The target is the collagen-binding domain of an LPXTG-anchored cell surface adherence protein from Bacilli: STGDVTLTKTDATTKAALAGAVYELQDATGKVLKMGLTTDTTGQLTVSGLTAGNYQFVETKAPSGYQLNAAPLSFTIKPNQTAVVTVAATDEPVTEPG

The starting binder is an antibody Fv with these heavy-chain and light-chain variable domains: VH: QVQLQQSGAELVRPGTSVKISCKASGYTFTNYTIGWVKQRPGHGLEWIGDILLGDGITNYNEKFKGKATLTADTSSSTAYMQLSSLTSEDSAVYFCATRQGGGGYWGQGTTLTVSS VL: DIQMTQSSSSFSVSLGDRTTITCKASEDIEDMLAWFQQKPGNAPRLLISGASILETGVPSRFSGSGSGKDYTLSITSLQTEDVATYYCQQMKSDAITFGGGTKLEIK

In silico complex, binder last:
Amino acid sequence: STGDVTLTKTDATTKAALAGAVYELQDATGKVLKMGLTTDTTGQLTVSGLTAGNYQFVETKAPSGYQLNAAPLSFTIKPNQTAVVTVAATDEPVTEPG
Amino acid sequence: QVQLQQSGAELVRPGTSVKISCKASGYTFTNYTIGWVKQRPGHGLEWIGDILLGDGITNYNEKFKGKATLTADTSSSTAYMQLSSLTSEDSAVYFCATRQGGGGYWGQGTTLTVSS
Amino acid sequence: DIQMTQSSSSFSVSLGDRTTITCKASEDIEDMLAWFQQKPGNAPRLLISGASILETGVPSRFSGSGSGKDYTLSITSLQTEDVATYYCQQMKSDAITFGGGTKLEIK
């Protein structure tokens, strides 16, 4: 009676996969459950074995060249979760002078 | 780009109460956790408690139960800490900080002086 | 509560040297550790999260390592702006705790 979640990270405009975004996983009370969750070369990260409940991902480090988007991304694991839960995340590129 | 702006310094008498504010800007999210930290010279950093802005769920350091009361106003993205029954031991700098990422964003600090 | 011990309260080091600051937890904290830098009159600044993940904008001369109960912040090629007090923080338990701080001074 546990479930899995996959976060998919892309450029907000081009939709290109973004590796190197770092996240933490929090429970509904804001307690940090995992740190250092990093998107791979396909722009994905997966957390397995979560008990039923409400959770959120928070970006703690943006991919190189991107602005940090620390808005929490909420999701739910149901008691009999059979499908992998999916969460979509995006970042905007930084705008640099000259 | 997230900023936490705290209310200004306070000079107060023992036995009174004070309420310190911490306004978040750059985000208007109800699911952020704001933690509060006390710092006195020679005493390092002490965690007081935290509050989830949207739901108002709190978690307190046992040492500060009865001393600190954490509240939030989601419409203004502002967290508050009330300190009651003030003594000279409450004189300190108080910080608010986001709890995500090990505390990545901090307010500028609010100096509280409790003087007879 | 999980106690965080920084055994040295201060170090004197030379510019350009490598230095390390240690932090010991009373129980396994599973890499749920952050390092902060604080200069007088300022709020703490997050340097490292998750024991080893360098925050954006922090110079690459800073690094974090360790696991279990024992963690280290390293500074290579020490600069004058690195003079500060450094704190570790654990987030494994609901009762967040900090180390006592290590003040870094220039010889």

The site on the target spans strand residues Val22, Glu24, Gln26, Leu33 to Gly36, Thr38, Thr60 and Lys61, along with a loop from Ala28 to Val32. Residues are numbered sequentially along each chain, with no antibody numbering scheme. All structures and binding effects here are computed estimates, and none has been tested by experiment. Each variant is built on and compared with the baseline, the best design up to that point.

What does light-chain p.Gly50Leu do in CDR-L2, where the glycine only grazes target Met35? It is predicted to weaken binding greatly, and the glycine stays. The model cannot place this variant reliably, so its contacts are unknown. One possibility is that a side chain here crowds the target.

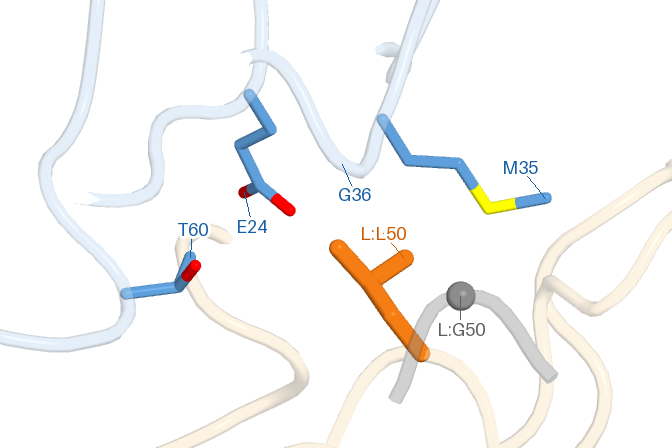
Light-chain p.Gly50Leu is shown with target Glu24, Met35, Gly36 and Thr60, with the old side chain gray, the new one orange and target residues blue. In every panel, a dashed line is a polar contact in that particular model; the description keeps to bonds found in a majority of the models.

How does light-chain p.Asp31Asn fare, given that this CDR-L1 aspartate makes only slight contact with target Met35? The calculation favors it, and it becomes the baseline. The asparagine has no consistent target contact, but light-chain Met32 now also rests against target Lys34, and the backbone of heavy-chain Gly102 gains a hydrogen bond to target Glu24. Removing the charge may help indirectly, by letting nearby residues settle differently.

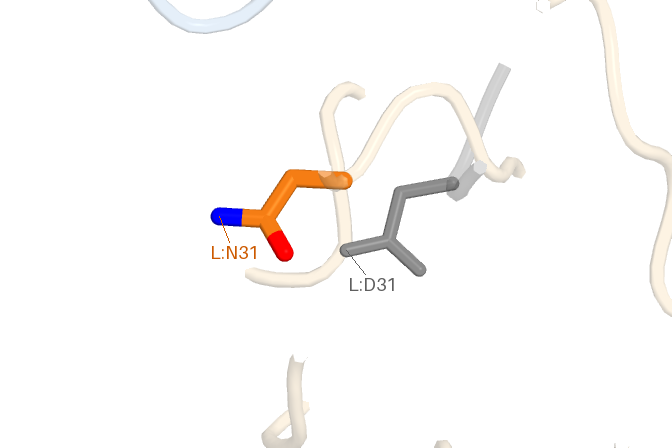
Light-chain p.Asp31Asn is shown, with no target residue near enough to draw.

Heavy-chain Gly101 in CDR-H3 now just brushes target Glu24 and Thr60, so what follows from p.Gly101His? Binding is predicted to strengthen, and the mutation is carried forward. The histidine hydrogen-bonds to target Glu24 through its backbone. Since histidine has less backbone freedom than glycine, it may hold the loop in a shape that suits this bond.

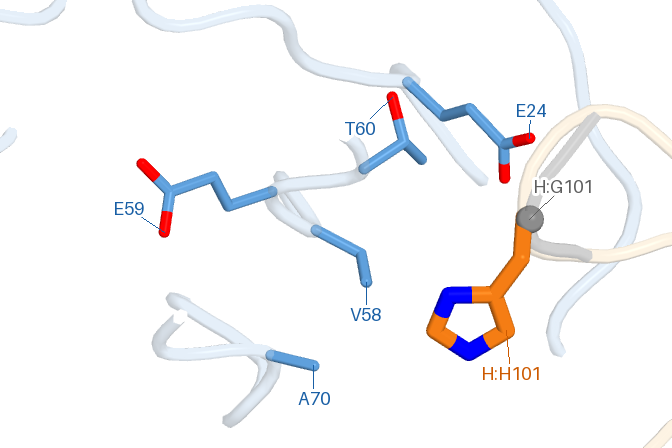
Heavy-chain p.Gly101His is shown with target Glu24, Val58, Glu59, Thr60 and Ala70.

What about light-chain p.Gly50Ser, which adds a small polar side chain where glycine skims target Met35? It is strongly disfavored by the calculation and is dropped. The serine lies against target Met35 and hydrogen-bonds to the backbone of target Gly36, which light-chain Ile53 now contacts too. These gains do not explain the result. With both serine and leucine faring poorly, the position may need glycine's small size or backbone freedom.

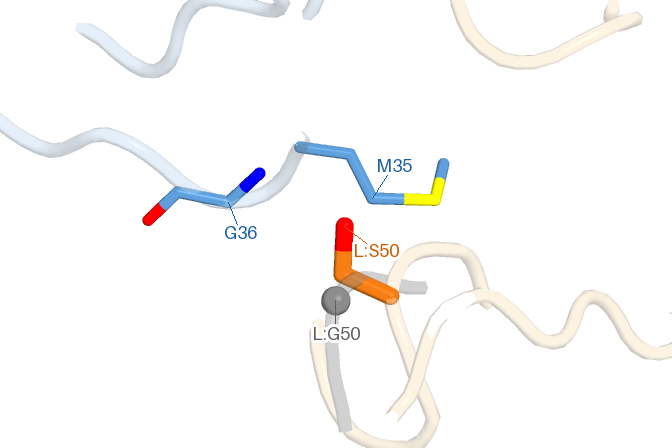
Light-chain p.Gly50Ser is shown with target Met35 and Gly36.

Light-chain Met32 in CDR-L1 lies along target Val32, Leu33, Lys34 and Met35. What is the effect of p.Met32Val? Predicted binding weakens sharply, so methionine is kept. No dependable arrangement of the complex emerges. Valine is also hydrophobic, but it is short and branched, and probably cannot cover the same stretch of target.

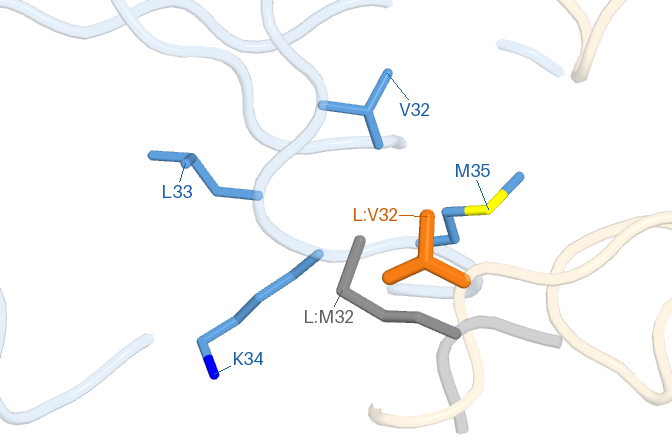
Light-chain p.Met32Val is shown with target Val32, Leu33, Lys34 and Met35.

In CDR-H2, heavy-chain Leu52 leans against target Thr29. How does p.Leu52Asn compare? This mutation is predicted to strengthen binding and joins the baseline. The asparagine forms a hydrogen bond to the backbone of target Thr29. A loop's backbone can offer free polar groups, which likely suit an amide better than a hydrocarbon side chain of similar size.

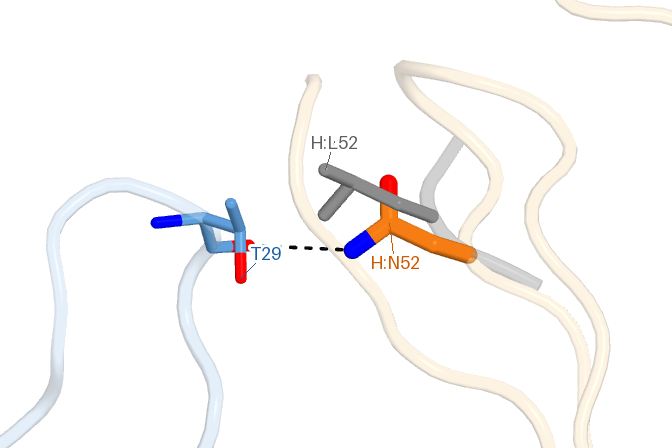
Heavy-chain p.Leu52Asn is shown with target Thr29.

What happens with light-chain p.Thr56Val, at a CDR-L2 position in glancing contact with target Lys61? Predicted binding is essentially unchanged, and the baseline keeps threonine. The valine sits against target Lys61 more substantially. Threonine and valine have nearly the same shape, and trading a hydroxyl for a methyl appears to matter little here.

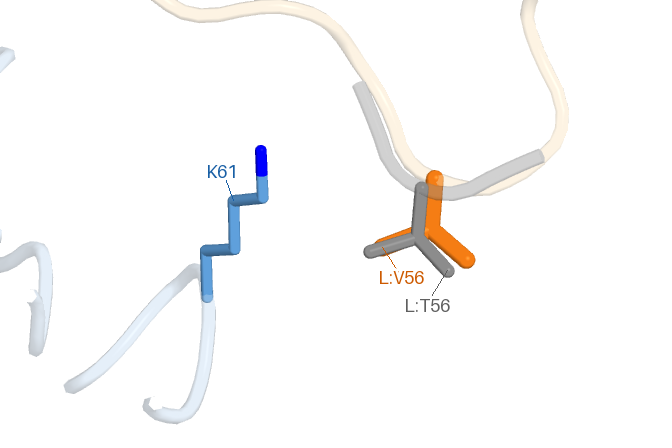
Light-chain p.Thr56Val is shown with target Lys61.

How does an aromatic ring fare in light-chain p.Gly50Tyr, where the glycine now lightly meets both target Met35 and Gly36? The calculation strongly disfavors it, leaving the baseline as it is. Tyrosine presses against both residues, while light-chain Met32 loses its contacts with target Val32 and Leu33. The added side chain may shift the antibody on the strand, making one contact at the expense of another.

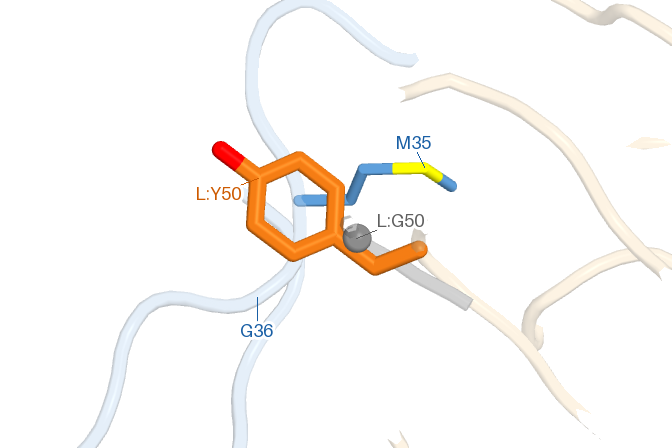
Light-chain p.Gly50Tyr is shown with target Met35 and Gly36.

Heavy-chain Arg99 in CDR-H3 has only marginal contact with target Val32. What does p.Arg99Gly do? It is predicted to weaken binding severely and is set aside. The variant has no trustworthy modeled position, and the arginine's slight contact does not account for so large an effect. Arginine may support the shape of CDR-H3 or contribute a useful charge, and glycine would do neither.

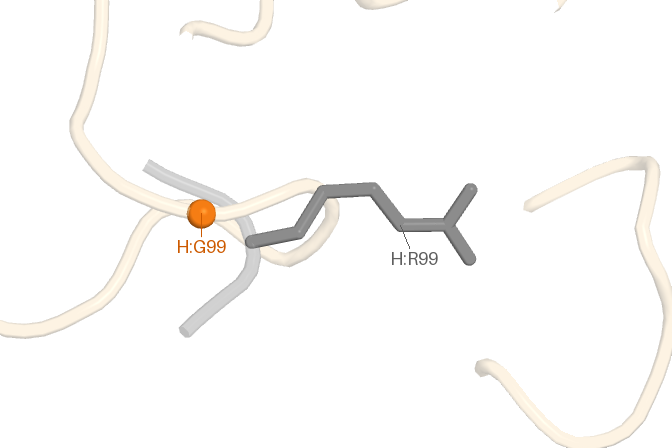
Heavy-chain p.Arg99Gly is superimposed on the baseline's pose, with no target residue near enough to draw.

And light-chain p.Gly50Val, which puts a compact hydrophobic group where glycine grazes target Met35 and Gly36? It too is heavily disfavored by the calculation, and glycine remains. Like tyrosine, valine contacts both residues while light-chain Met32 comes away from target Val32 and Leu33. The same loss with such different side chains suggests that there is very little spare room.

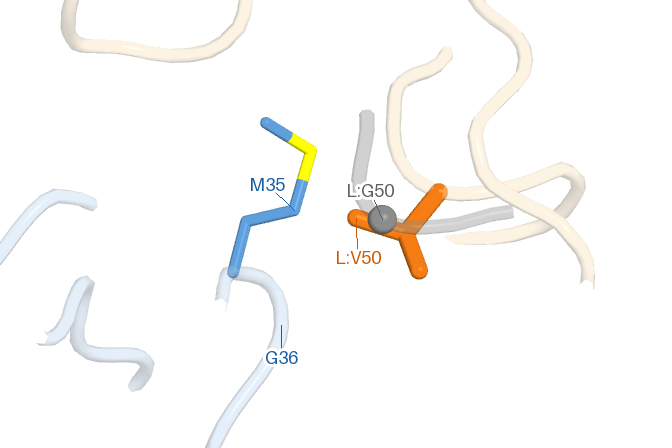
Light-chain p.Gly50Val is shown with target Met35 and Gly36.

In CDR-L3, light-chain Met91 makes faint contact with target Met35. What comes of p.Met91Phe? Binding is predicted to be much weaker, so the mutation is not kept. The model leaves the antibody's placement uncertain. A flexible methionine can bend to fit a space that a broad, rigid ring may not.

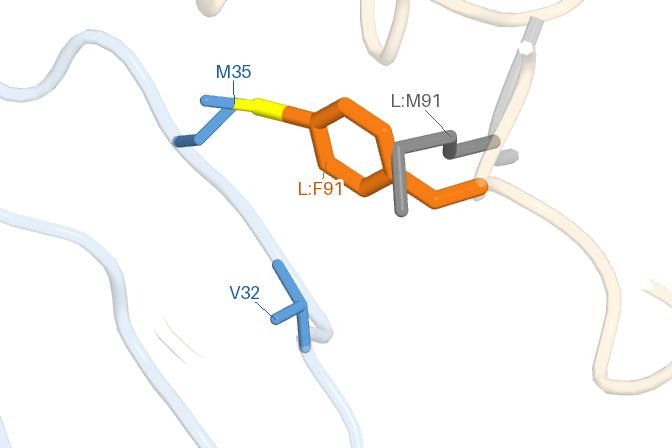
Light-chain p.Met91Phe is shown with target Val32 and Met35.

Light-chain Asp94, also in CDR-L3, forms a salt bridge with target Lys31. How does p.Asp94Pro affect the design? The calculation disfavors it by a wide margin, and aspartate is retained. There is no reliable pose from which to read new contacts. Proline cannot pair with the lysine's charge and also restricts the backbone, and either could contribute.

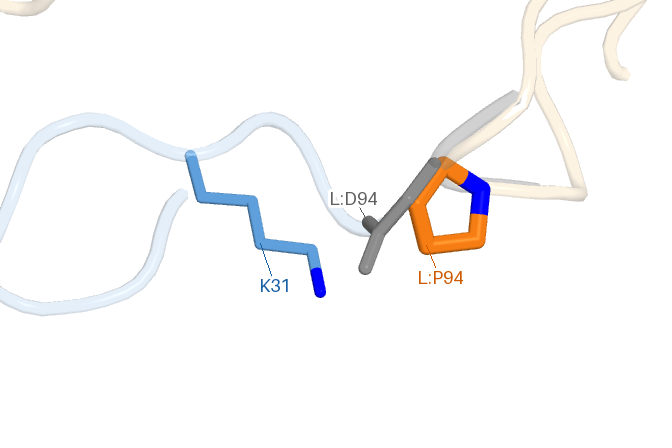
Light-chain p.Asp94Pro is superimposed on the baseline's pose, with target Lys31.

What does light-chain p.Gly50Met give, with a long, flexible side chain replacing the glycine that skims target Met35 and Gly36? It is predicted to weaken binding greatly and is discarded. The complex cannot be modeled with confidence. Small, large, polar and flexible replacements all fare badly, which suggests that the difficulty lies in having any side chain here.

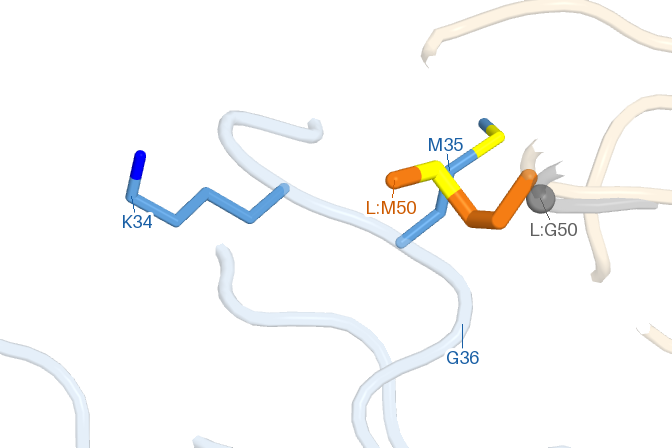
Light-chain p.Gly50Met is superimposed on the baseline's pose, with target Lys34, Met35 and Gly36.

Light-chain Ile53 in CDR-L2 nestles against target Val22 and Gly36. What changes with its isomer, in p.Ile53Leu? The variant is strongly disfavored by the calculation, so isoleucine stays. Leucine keeps the contact with target Gly36 but loses the one with target Val22. Isoleucine branches closer to the backbone, and that shape seems to let it meet both at once.

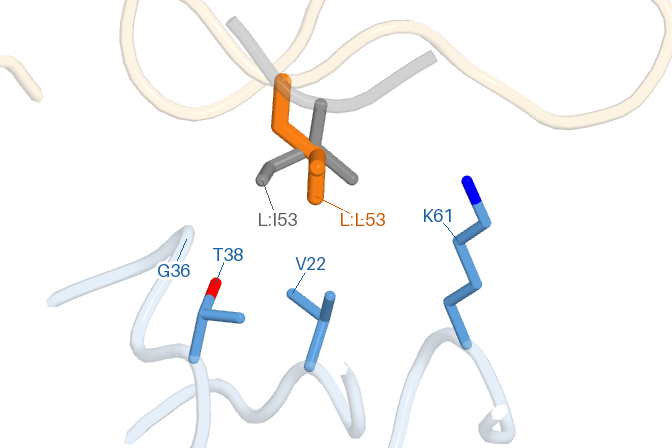
Light-chain p.Ile53Leu is shown with target Val22, Gly36, Thr38 and Lys61.

How does light-chain p.Met32Gln fare, offering a polar side chain of similar length in place of the methionine that covers target Val32 to Met35? Predicted binding is far weaker, and the baseline stands. Glutamine still contacts target Lys34 and Met35 and adds a hydrogen bond to the latter's backbone, while heavy-chain Gln100 gains contact with target Val32. However, the glutamine at light-chain position 32 misses target Val32 and Leu33. Taken with the valine variant, this suggests that the position needs both length and hydrophobic character.

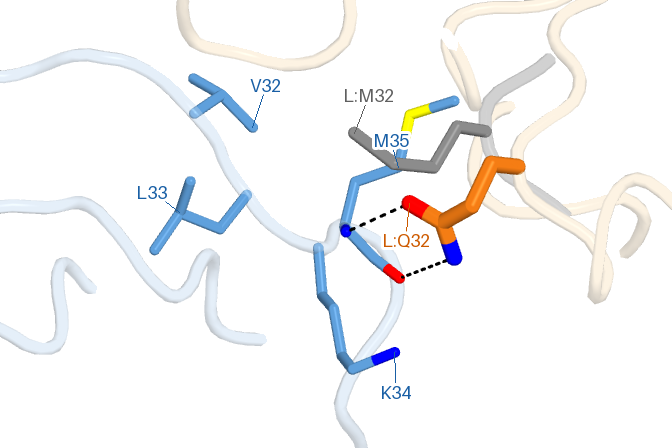
Light-chain p.Met32Gln is shown with target Val32, Leu33, Lys34 and Met35.

What is the result of light-chain p.Asp94Tyr, at the aspartate that pairs with target Lys31? A large weakening of binding is predicted, and the mutation is left behind. The model again finds no convincing placement. Tyrosine lacks proline's backbone restriction, yet both fare badly, so the lost negative charge is the simplest shared explanation.

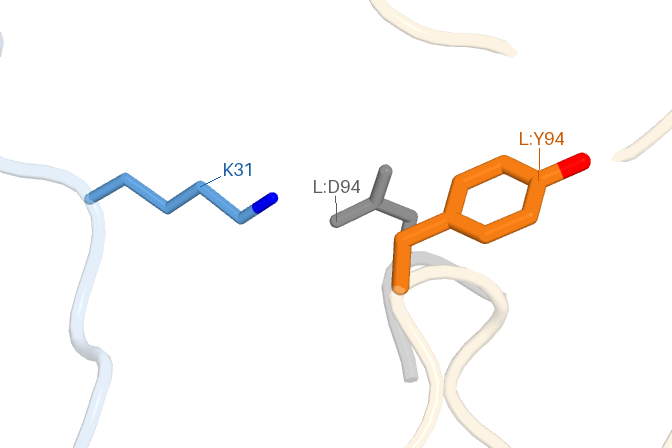
Light-chain p.Asp94Tyr is superimposed on the baseline's pose, with target Lys31.

Light-chain Leu33 in CDR-L1 only just reaches target Met35. What does p.Leu33Phe do? It is favored by the calculation and enters the baseline. Phenylalanine's contact with target Met35 is just as slight, so the interface offers no direct explanation. The ring may fill space within the antibody and steady the loop that carries light-chain Met32.

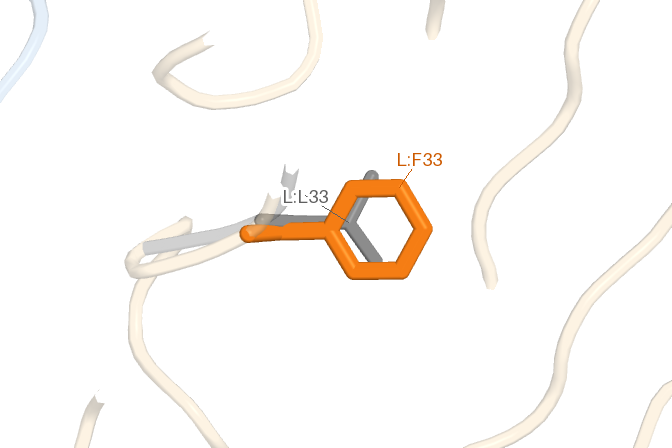
Light-chain p.Leu33Phe is shown, with no target residue near enough to draw.

Heavy-chain Gln100 in CDR-H3 now hydrogen-bonds to the backbone of target Gly30. What follows from p.Gln100Glu? This mutation is predicted to weaken binding greatly, and glutamine is kept. Glutamate rests against target Val32, and the hydrogen bond is gone. Despite its similar shape, a charged glutamate cannot donate a hydrogen bond to a backbone carbonyl, and it may also be repelled by nearby target Glu24.

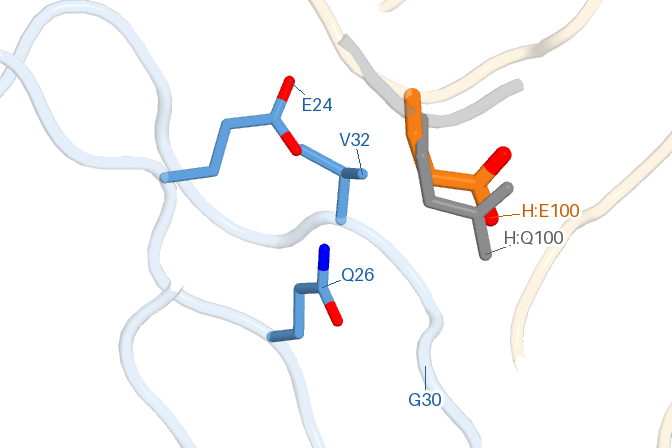
Heavy-chain p.Gln100Glu is shown with target Glu24, Gln26, Gly30 and Val32.

The best design overall combines heavy-chain p.Leu52Asn and p.Gly101His with light-chain p.Asp31Asn and p.Leu33Phe. It is predicted to bind far more strongly than the starting antibody, and its interface is modeled with confidence.

Its sequences are: VH: QVQLQQSGAELVRPGTSVKISCKASGYTFTNYTIGWVKQRPGHGLEWIGDINLGDGITNYNEKFKGKATLTADTSSSTAYMQLSSLTSEDSAVYFCATRQHGGGYWGQGTTLTVSS VL: DIQMTQSSSSFSVSLGDRTTITCKASEDIENMFAWFQQKPGNAPRLLISGASILETGVPSRFSGSGSGKDYTLSITSLQTEDVATYYCQQMKSDAITFGGGTKLEIK

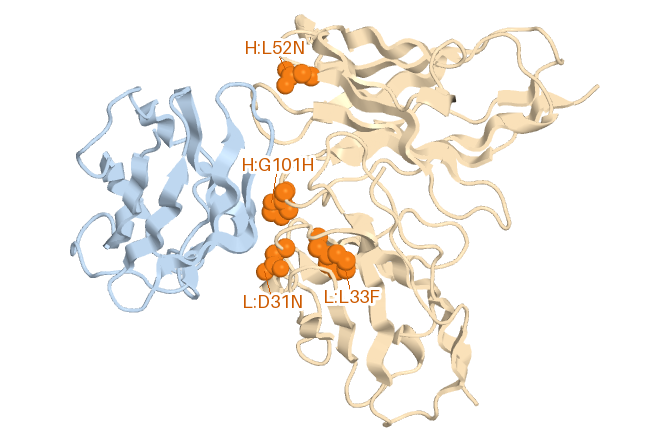
The whole final complex is shown with the target pale blue, the binder pale orange and the side chains that differ from the start as orange spheres.

Against this target, the predictions favor closely fitted hydrophobic side chains along the strands. Light-chain position 32 calls for a long, nonpolar methionine over target Val32 to Met35, and position 53 for an isoleucine that meets target Val22 and Gly36. Light-chain Met91, which lies against target Met35 in the final model, is preferred to a ring, and light-chain position 50 is best left as glycine.

For the target's loop, they favor polar partners: neutral amides at heavy-chain Asn52 and Gln100 for the backbone of target Thr29 and Gly30, and a negative charge at light-chain Asp94 for target Lys31. The backbones of heavy-chain His101 and Gly102 hydrogen-bond to target Glu24, with the histidine also resting on target Thr60, and the backbone of light-chain Leu54 bonds to target Lys61. Heavy-chain Arg99 and light-chain Asn31 and Phe33 are favored despite little direct contact, perhaps as support for their loops.

The calculations argue against adding a side chain at light-chain position 50, removing the charge at light-chain 94 or the arginine at heavy-chain 99, and placing an acid at heavy-chain 100. They also discourage seemingly conservative swaps at light-chain 32 and 53, where a similar residue can miss part of the target's hydrophobic surface.